The target is a phospholipase/carboxylesterase/thioesterase domain-containing protein from Chloroflexota, or possibly one domain of it: MKAKQIQGRSLLYLAIEPDDFSPDNPLPLIILLHGFGASMADLASLSMAFKSEGYVFVFPNAPIPIQVGPGLSGYAWTPPRESGSDTEDSEERAEEALDTLFEEVMERYNVEPGNVLLGGFSQGGMMSYRCGLIRPDLFAGLIIMSSRVSSPDAIRDRLPEDRSQPIFVSHGTSDMMIPISGGRDSRDFLEAEGYTFEYHEYPMGHEITQQVLDDMVAWTNNVLPPGGQD

The starting binder is a nanobody (VHH) of 119 residues: EVQLVESGGGLVQPGGSLTLSCAASGSSISGYVMAWYRQAPGKKRELVAGISSNGVTLYMDSVKGRFTISRDNAKNSVYLQMNSLRAEDTAVYYCAAGRFGRLAGNYYWGQGTLVTVSS

The site spans several parts of the target. The binder's CDR2 gathers around target Met48, on a helix, while binder Tyr59 and Asp61 form backbone hydrogen bonds with target Ala3, on a strand. Framework Lys64 makes a salt bridge to target Asp19, and CDR3 reaches target Asp42, Gln210 and Leu213. Numbering is sequential along each chain and follows no antibody scheme.

All structures and binding changes here are computed, not measured. Each mutant is compared with the parent sequence, meaning the best design up to that point.

One would expect the V33P+Y59W mutant to bind far more weakly than the parent sequence. In the parent, Val33 of CDR1 rests against target Ser45, and Tyr59 of CDR2 pairs its backbone with target Ala3. The mutant cannot be placed reliably on the target. Proline may distort the backbone, or tryptophan may crowd the strand pairing, but their effects cannot be separated.

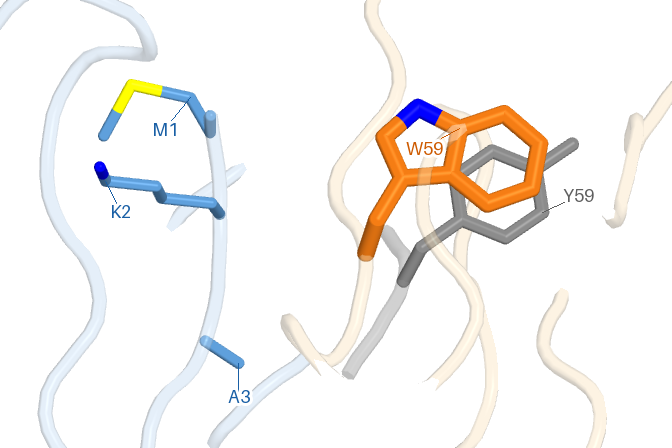
Y59W beside target Met1, Lys2 and Ala3, with the old side chain gray, the new one orange and target residues blue. Here and below, any dashes link polar atoms that lie close in one sampled model; the discussion ignores those that don't recur across predictions.

The S52N+F100Y pair of mutations boosts predicted affinity, and both are carried forward. In CDR2, Asn52 lies against target Met48, as serine does. In CDR3, Tyr100 keeps target Leu213 and exchanges Gln210 for Ser45, Leu46 and Ile208. An aromatic ring with a polar tip plausibly suits this largely hydrophobic patch, although this mutant cannot tell us which mutation earns the gain.

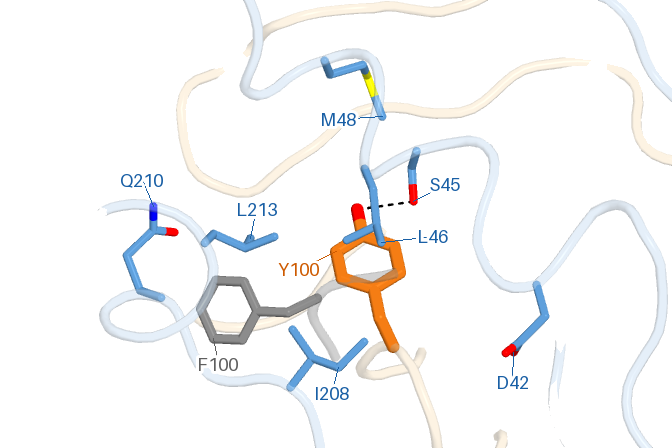
F100Y with target residues including Ser45, Leu46, Ile208 and Leu213.

If N52M is made, binding is likely to be much poorer. Met52 still touches target Met48. Elsewhere, binder Asp61 gains contact with target Lys2, and binder Lys44 loses its hydrogen bond to target Tyr75. These shifts do not readily explain so large a drop, though the longer, nonpolar side chain may fit badly.

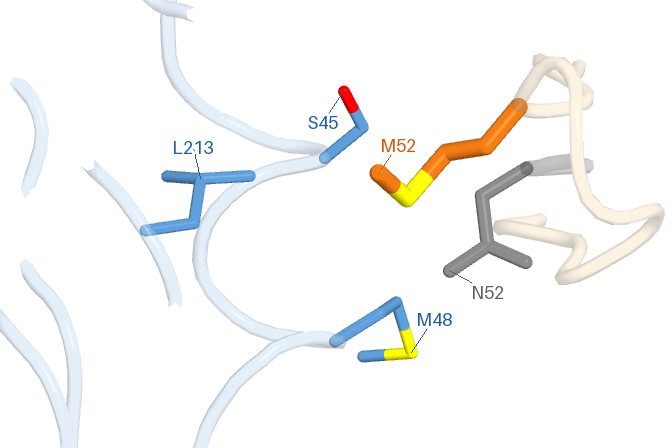
N52M with target Ser45, Met48 and Leu213.

The predicted consequence of G105S is strengthened binding, so it joins the parent sequence. Gly105 in CDR3 has no stable partner, and serine only grazes target Leu72. However, binder Arg45 gains a backbone hydrogen bond with target Gly71 and binder Leu103 meets target Ala38, while the Lys44 bond to target Tyr75 goes. Serine may act indirectly, by restricting a loop that glycine leaves flexible.

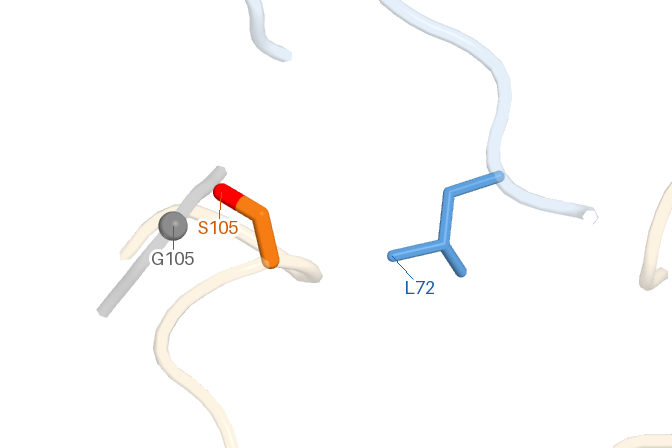
G105S beside target Leu72.

Note that Y100R is expected to weaken the complex. Of the tyrosine's target partners, arginine retains only Leu213. Binder Arg45 and Leu103 also lose their new contacts, although Lys44 regains target Tyr75. A flexible, charged side chain seems a poor substitute for a ring among leucine and isoleucine neighbors.

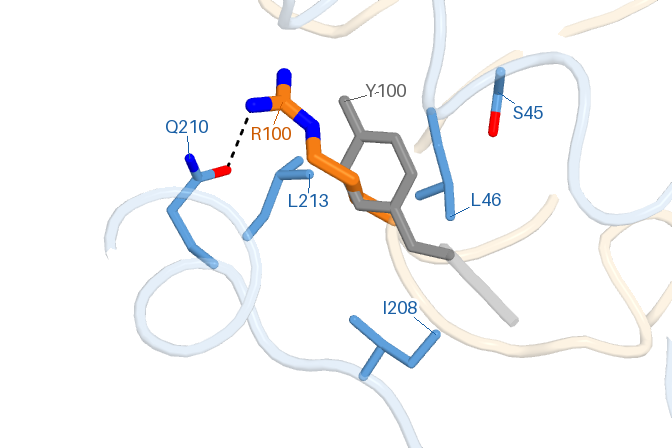
Y100R with target Ser45, Leu46, Ile208, Gln210 and Leu213.

One would expect the Y100S mutant to bind more weakly than the parent sequence. Serine touches target Ile208 and hydrogen bonds to its backbone, but gives up Ser45, Leu46 and Leu213. Binder Arg45 and Leu103 again lose target Gly71 and Ala38. The added hydrogen bond apparently cannot repay the loss of the ring's broad surface.

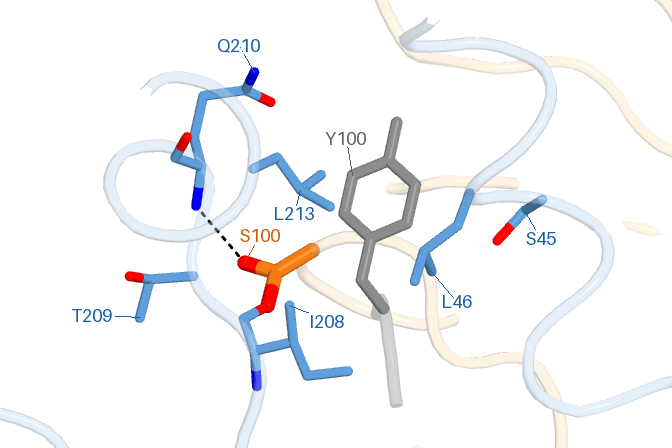
Y100S with target residues including Ser45, Leu46, Ile208 and Leu213.

The A104R mutation severely compromises predicted affinity. Ala104 in CDR3 only brushes target Asp42 and Leu72, whereas arginine lies against Asp42 and bonds to the backbone of Ser73. Binder Lys44 regains target Tyr75, but Arg45 loses its backbone bond with target Gly71. A positive charge beside aspartate looks attractive, yet the added bulk may disturb how the binder sits.

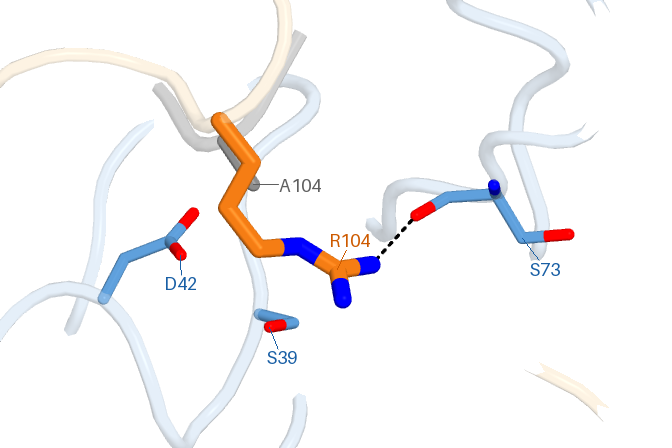
A104R with target Ser39, Asp42 and Ser73.

If L58G+L103V is made, binding is likely to be far poorer. Leu58 in CDR2 contacts target Met1, Ala3, Ile16 and Met48, and Leu103 in CDR3 contacts target Ala38. No dependable binding arrangement emerges for the mutant. Glycine removes a hydrophobic bridge between the target's strands and helix, which is a plausible cause, but the shorter, beta-branched valine may also contribute.

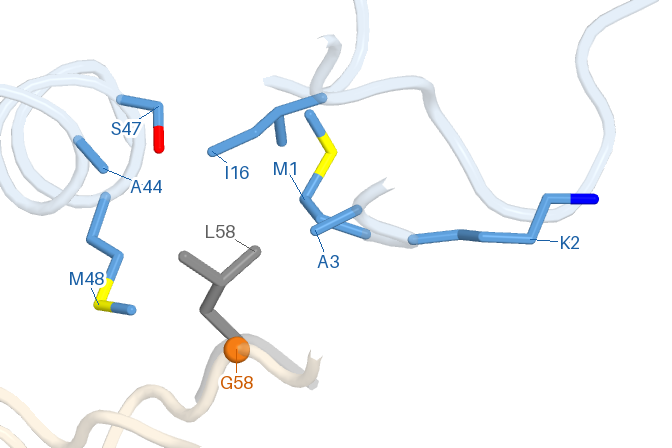
L58G with target residues including Met1, Ala3, Ile16 and Met48.

The modelled consequence of R102Q is stronger binding, and the mutation is kept. Both arginine and glutamine at this CDR3 position make only glancing contact with target Asp42, so the contacts do not explain the gain. A shorter, neutral side chain that remains polar may simply be easier to accommodate.

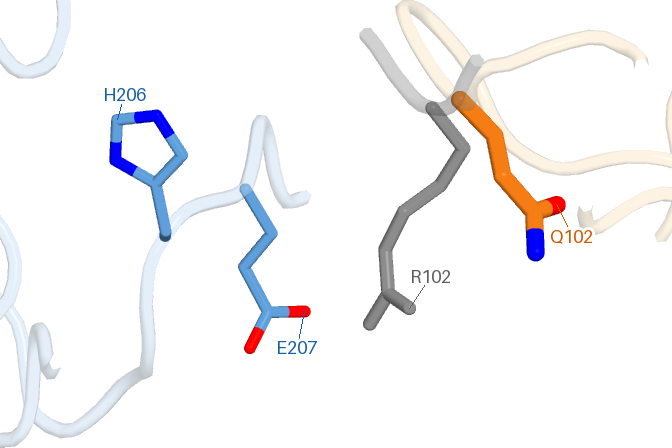
R102Q with target His206 and Glu207.

Note that N52Y is expected to weaken the complex greatly. In the current parent sequence, Asn52 both touches target Met48 and hydrogen bonds to its backbone. With tyrosine, the binder has no trustworthy placement. The ring is probably too large for a position where a compact amide reaches the target's main chain.

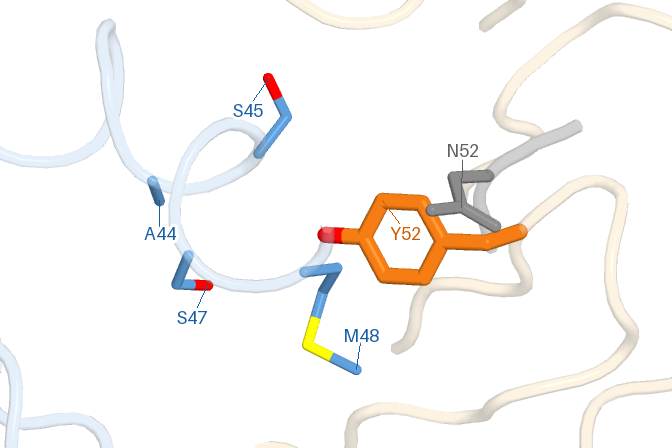
N52Y with target Ala44, Ser45, Ser47 and Met48.

One would expect the N52S+Y100F mutant, which restores two starting residues, to bind more weakly than the parent sequence. Ser52 stays against target Met48 but lacks the bond to its backbone. Phe100 keeps target Ser45, Leu46 and Leu213 and adds Ile208, while binder Lys44 loses contact with target Gly71. The missing hydrogen bond, the missing tyrosine hydroxyl or both could be responsible.

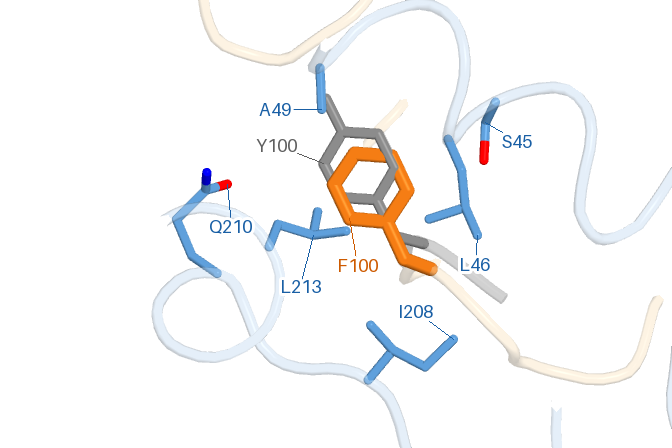
Y100F, from the double mutant, with target residues including Ser45, Leu46, Ile208 and Leu213.

The Y100F mutation alone sharply compromises predicted affinity. Here phenylalanine holds only target Leu213, and binder Lys44, Val56 and Leu103 lose target Gly71, Met48 and Ala38, respectively. This isolates the hydroxyl, which may help position the ring, although no hydrogen bond to it is seen. The penalty exceeds that of the double mutant, a warning that effects need not add.

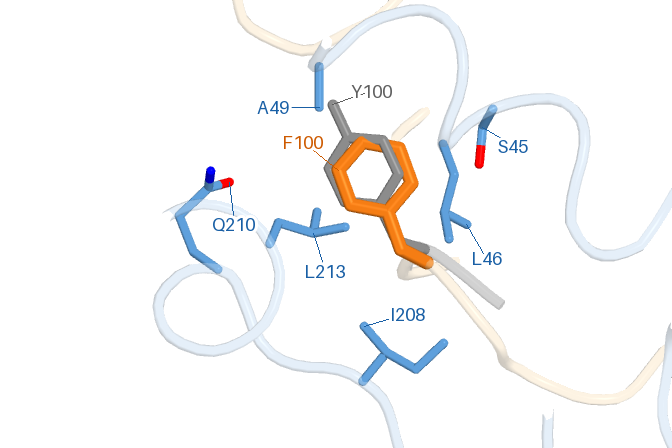
Y100F alone, with target residues including Ser45, Leu46, Ile208 and Leu213.

If N52M is made in the current parent sequence, binding is again likely to be much poorer. Methionine touches target Met48, but its side chain cannot donate asparagine's hydrogen bond. Binder Val33 also loses target Ser45, and Lys44 and Arg45 both lose target Gly71. The same outcome in two backgrounds suggests that position 52 needs something small and polar.

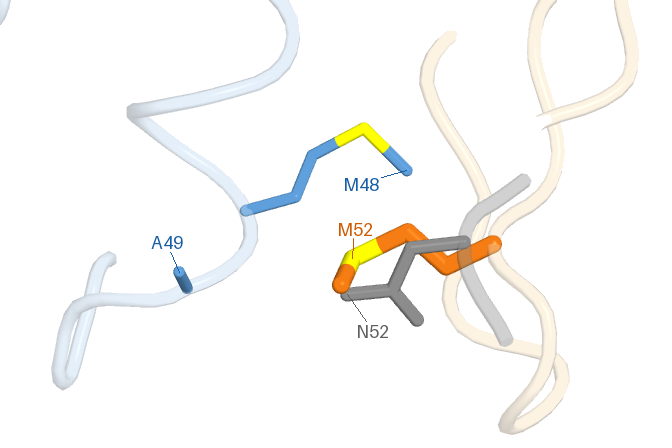
N52M with target Met48 and Ala49.

The predicted consequence of Y100W+A104G is greatly weakened binding. Trp100 keeps the tyrosine's partners and adds target Ile208, including a backbone hydrogen bond, while Gly104 loses a light touch on target Leu72. Binder Lys44 and Lys64 gain hydrogen bonds, but the framework's hold on target Gly71 and Leu72 through Lys44 and Arg45 disappears. Either the larger ring or a more flexible CDR3 might shift the binder away from that loop.

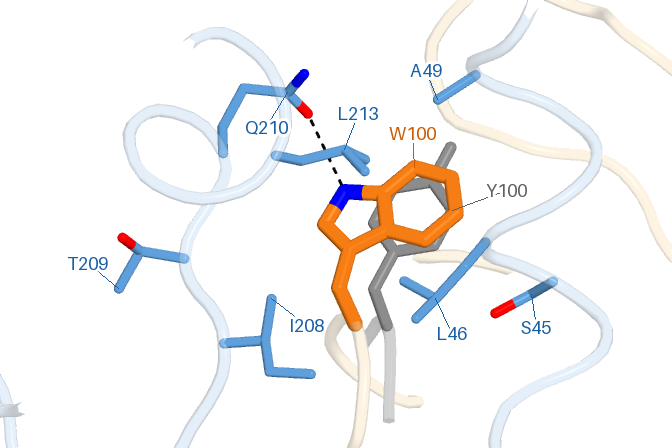
Y100W with target residues including Ser45, Leu46, Ile208 and Leu213.

Note that L103P is expected to strengthen the complex, and it enters the parent sequence. Proline keeps leucine's contact with target Ala38. Binder Ala104 gains a backbone hydrogen bond to target Asp42, Leu47 meets target Ala41, and Lys64 bonds to the backbone of target Met1. Because proline restricts backbone rotation, it may hold CDR3 in a shape that suits the site.

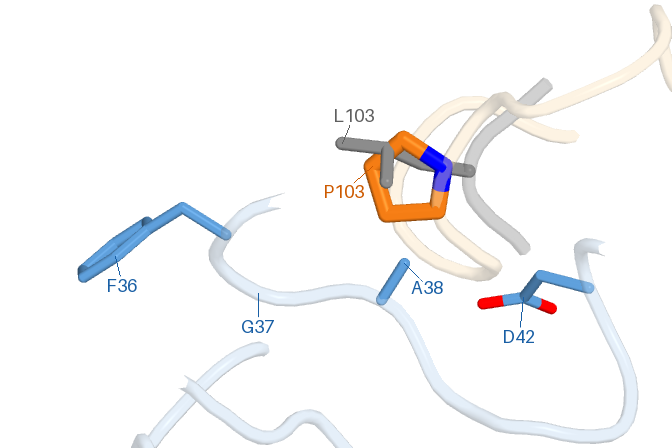
L103P with target Phe36, Gly37, Ala38 and Asp42.

One would expect the G101D mutant to bind more weakly than the parent sequence. Gly101 in CDR3 skims target Asp42, Leu43, Phe121 and Ile208. Aspartate presses against Phe121 and Ile208, and binder Leu47 loses target Ala41. Placing a carboxylate among hydrophobic residues, near another acid, probably costs more than the closer contact returns.

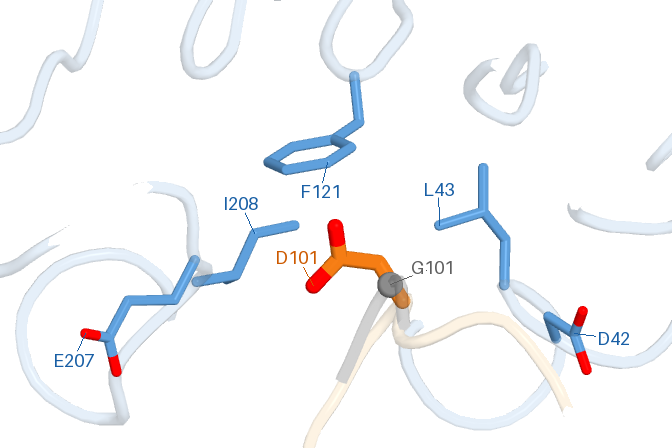
G101D with target Asp42, Leu43, Phe121, Glu207 and Ile208.

The V56I mutation leaves predicted affinity about the same, and the parent sequence keeps valine. Either residue at this CDR2 position rests against target Met48. Both are hydrophobic and beta-branched, and the extra carbon finds no new partner.

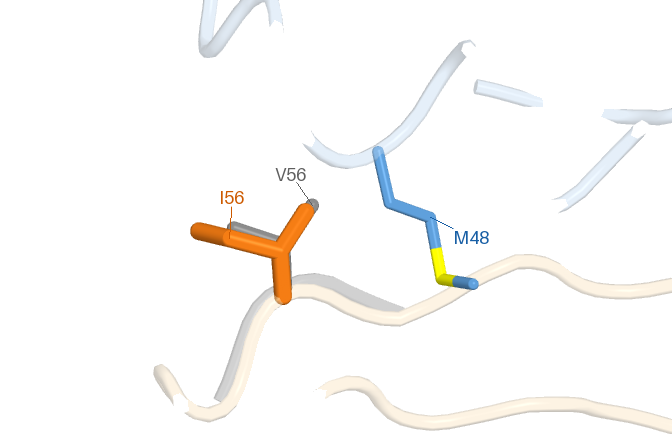
V56I beside target Met48.

The best design overall carries S52N+F100Y+R102Q+L103P+G105S. Its interface is modelled with confidence, and it is predicted to bind far better than the start: EVQLVESGGGLVQPGGSLTLSCAASGSSISGYVMAWYRQAPGKKRELVAGINSNGVTLYMDSVKGRFTISRDNAKNSVYLQMNSLRAEDTAVYYCAAGRYGQPASNYYWGQGTLVTVSS

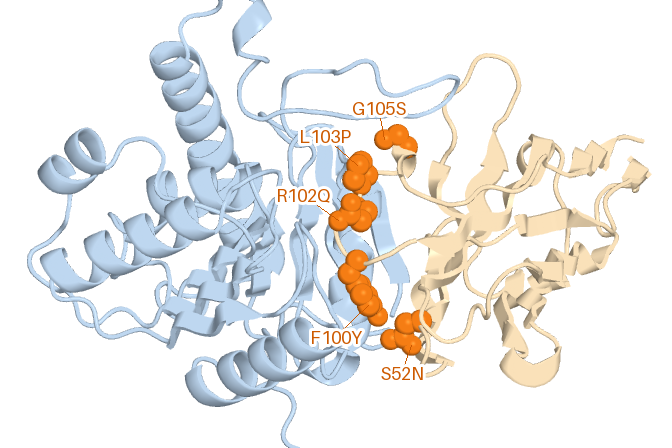
The whole final complex, with the target pale blue, the binder pale orange and side chains that differ from the start as orange spheres.

The predictions favor a binder that surrounds target Met48 with a compact, polar Asn52 and hydrophobic side chains at 56 and 58, with valine or isoleucine serving at 56. Binder Tyr59 and Asp61 secure target Ala3 through their backbones, and Lys64 supplies a positive charge for target Asp19. Framework Lys44, Arg45 and Trp109 hold the target loop at Gly71 and Leu72.

In CDR3, the predictions favor tyrosine at 100, against target Ser45, Leu46, Ile208 and Leu213, followed by mostly compact residues. These are glycine at 101, neutral glutamine at 102 (bonded to the backbone of target His206 in the final model), proline at 103, alanine at 104 and serine at 105. They disfavor large side chains at 52, aspartate at 101, arginine at 104, and arginine, serine or phenylalanine at 100. The combinations V33P+Y59W, L58G+L103V and Y100W+A104G are also disfavored, though only as pairs. Above all, they favor preserving the fit of the whole interface over adding contacts at any one position.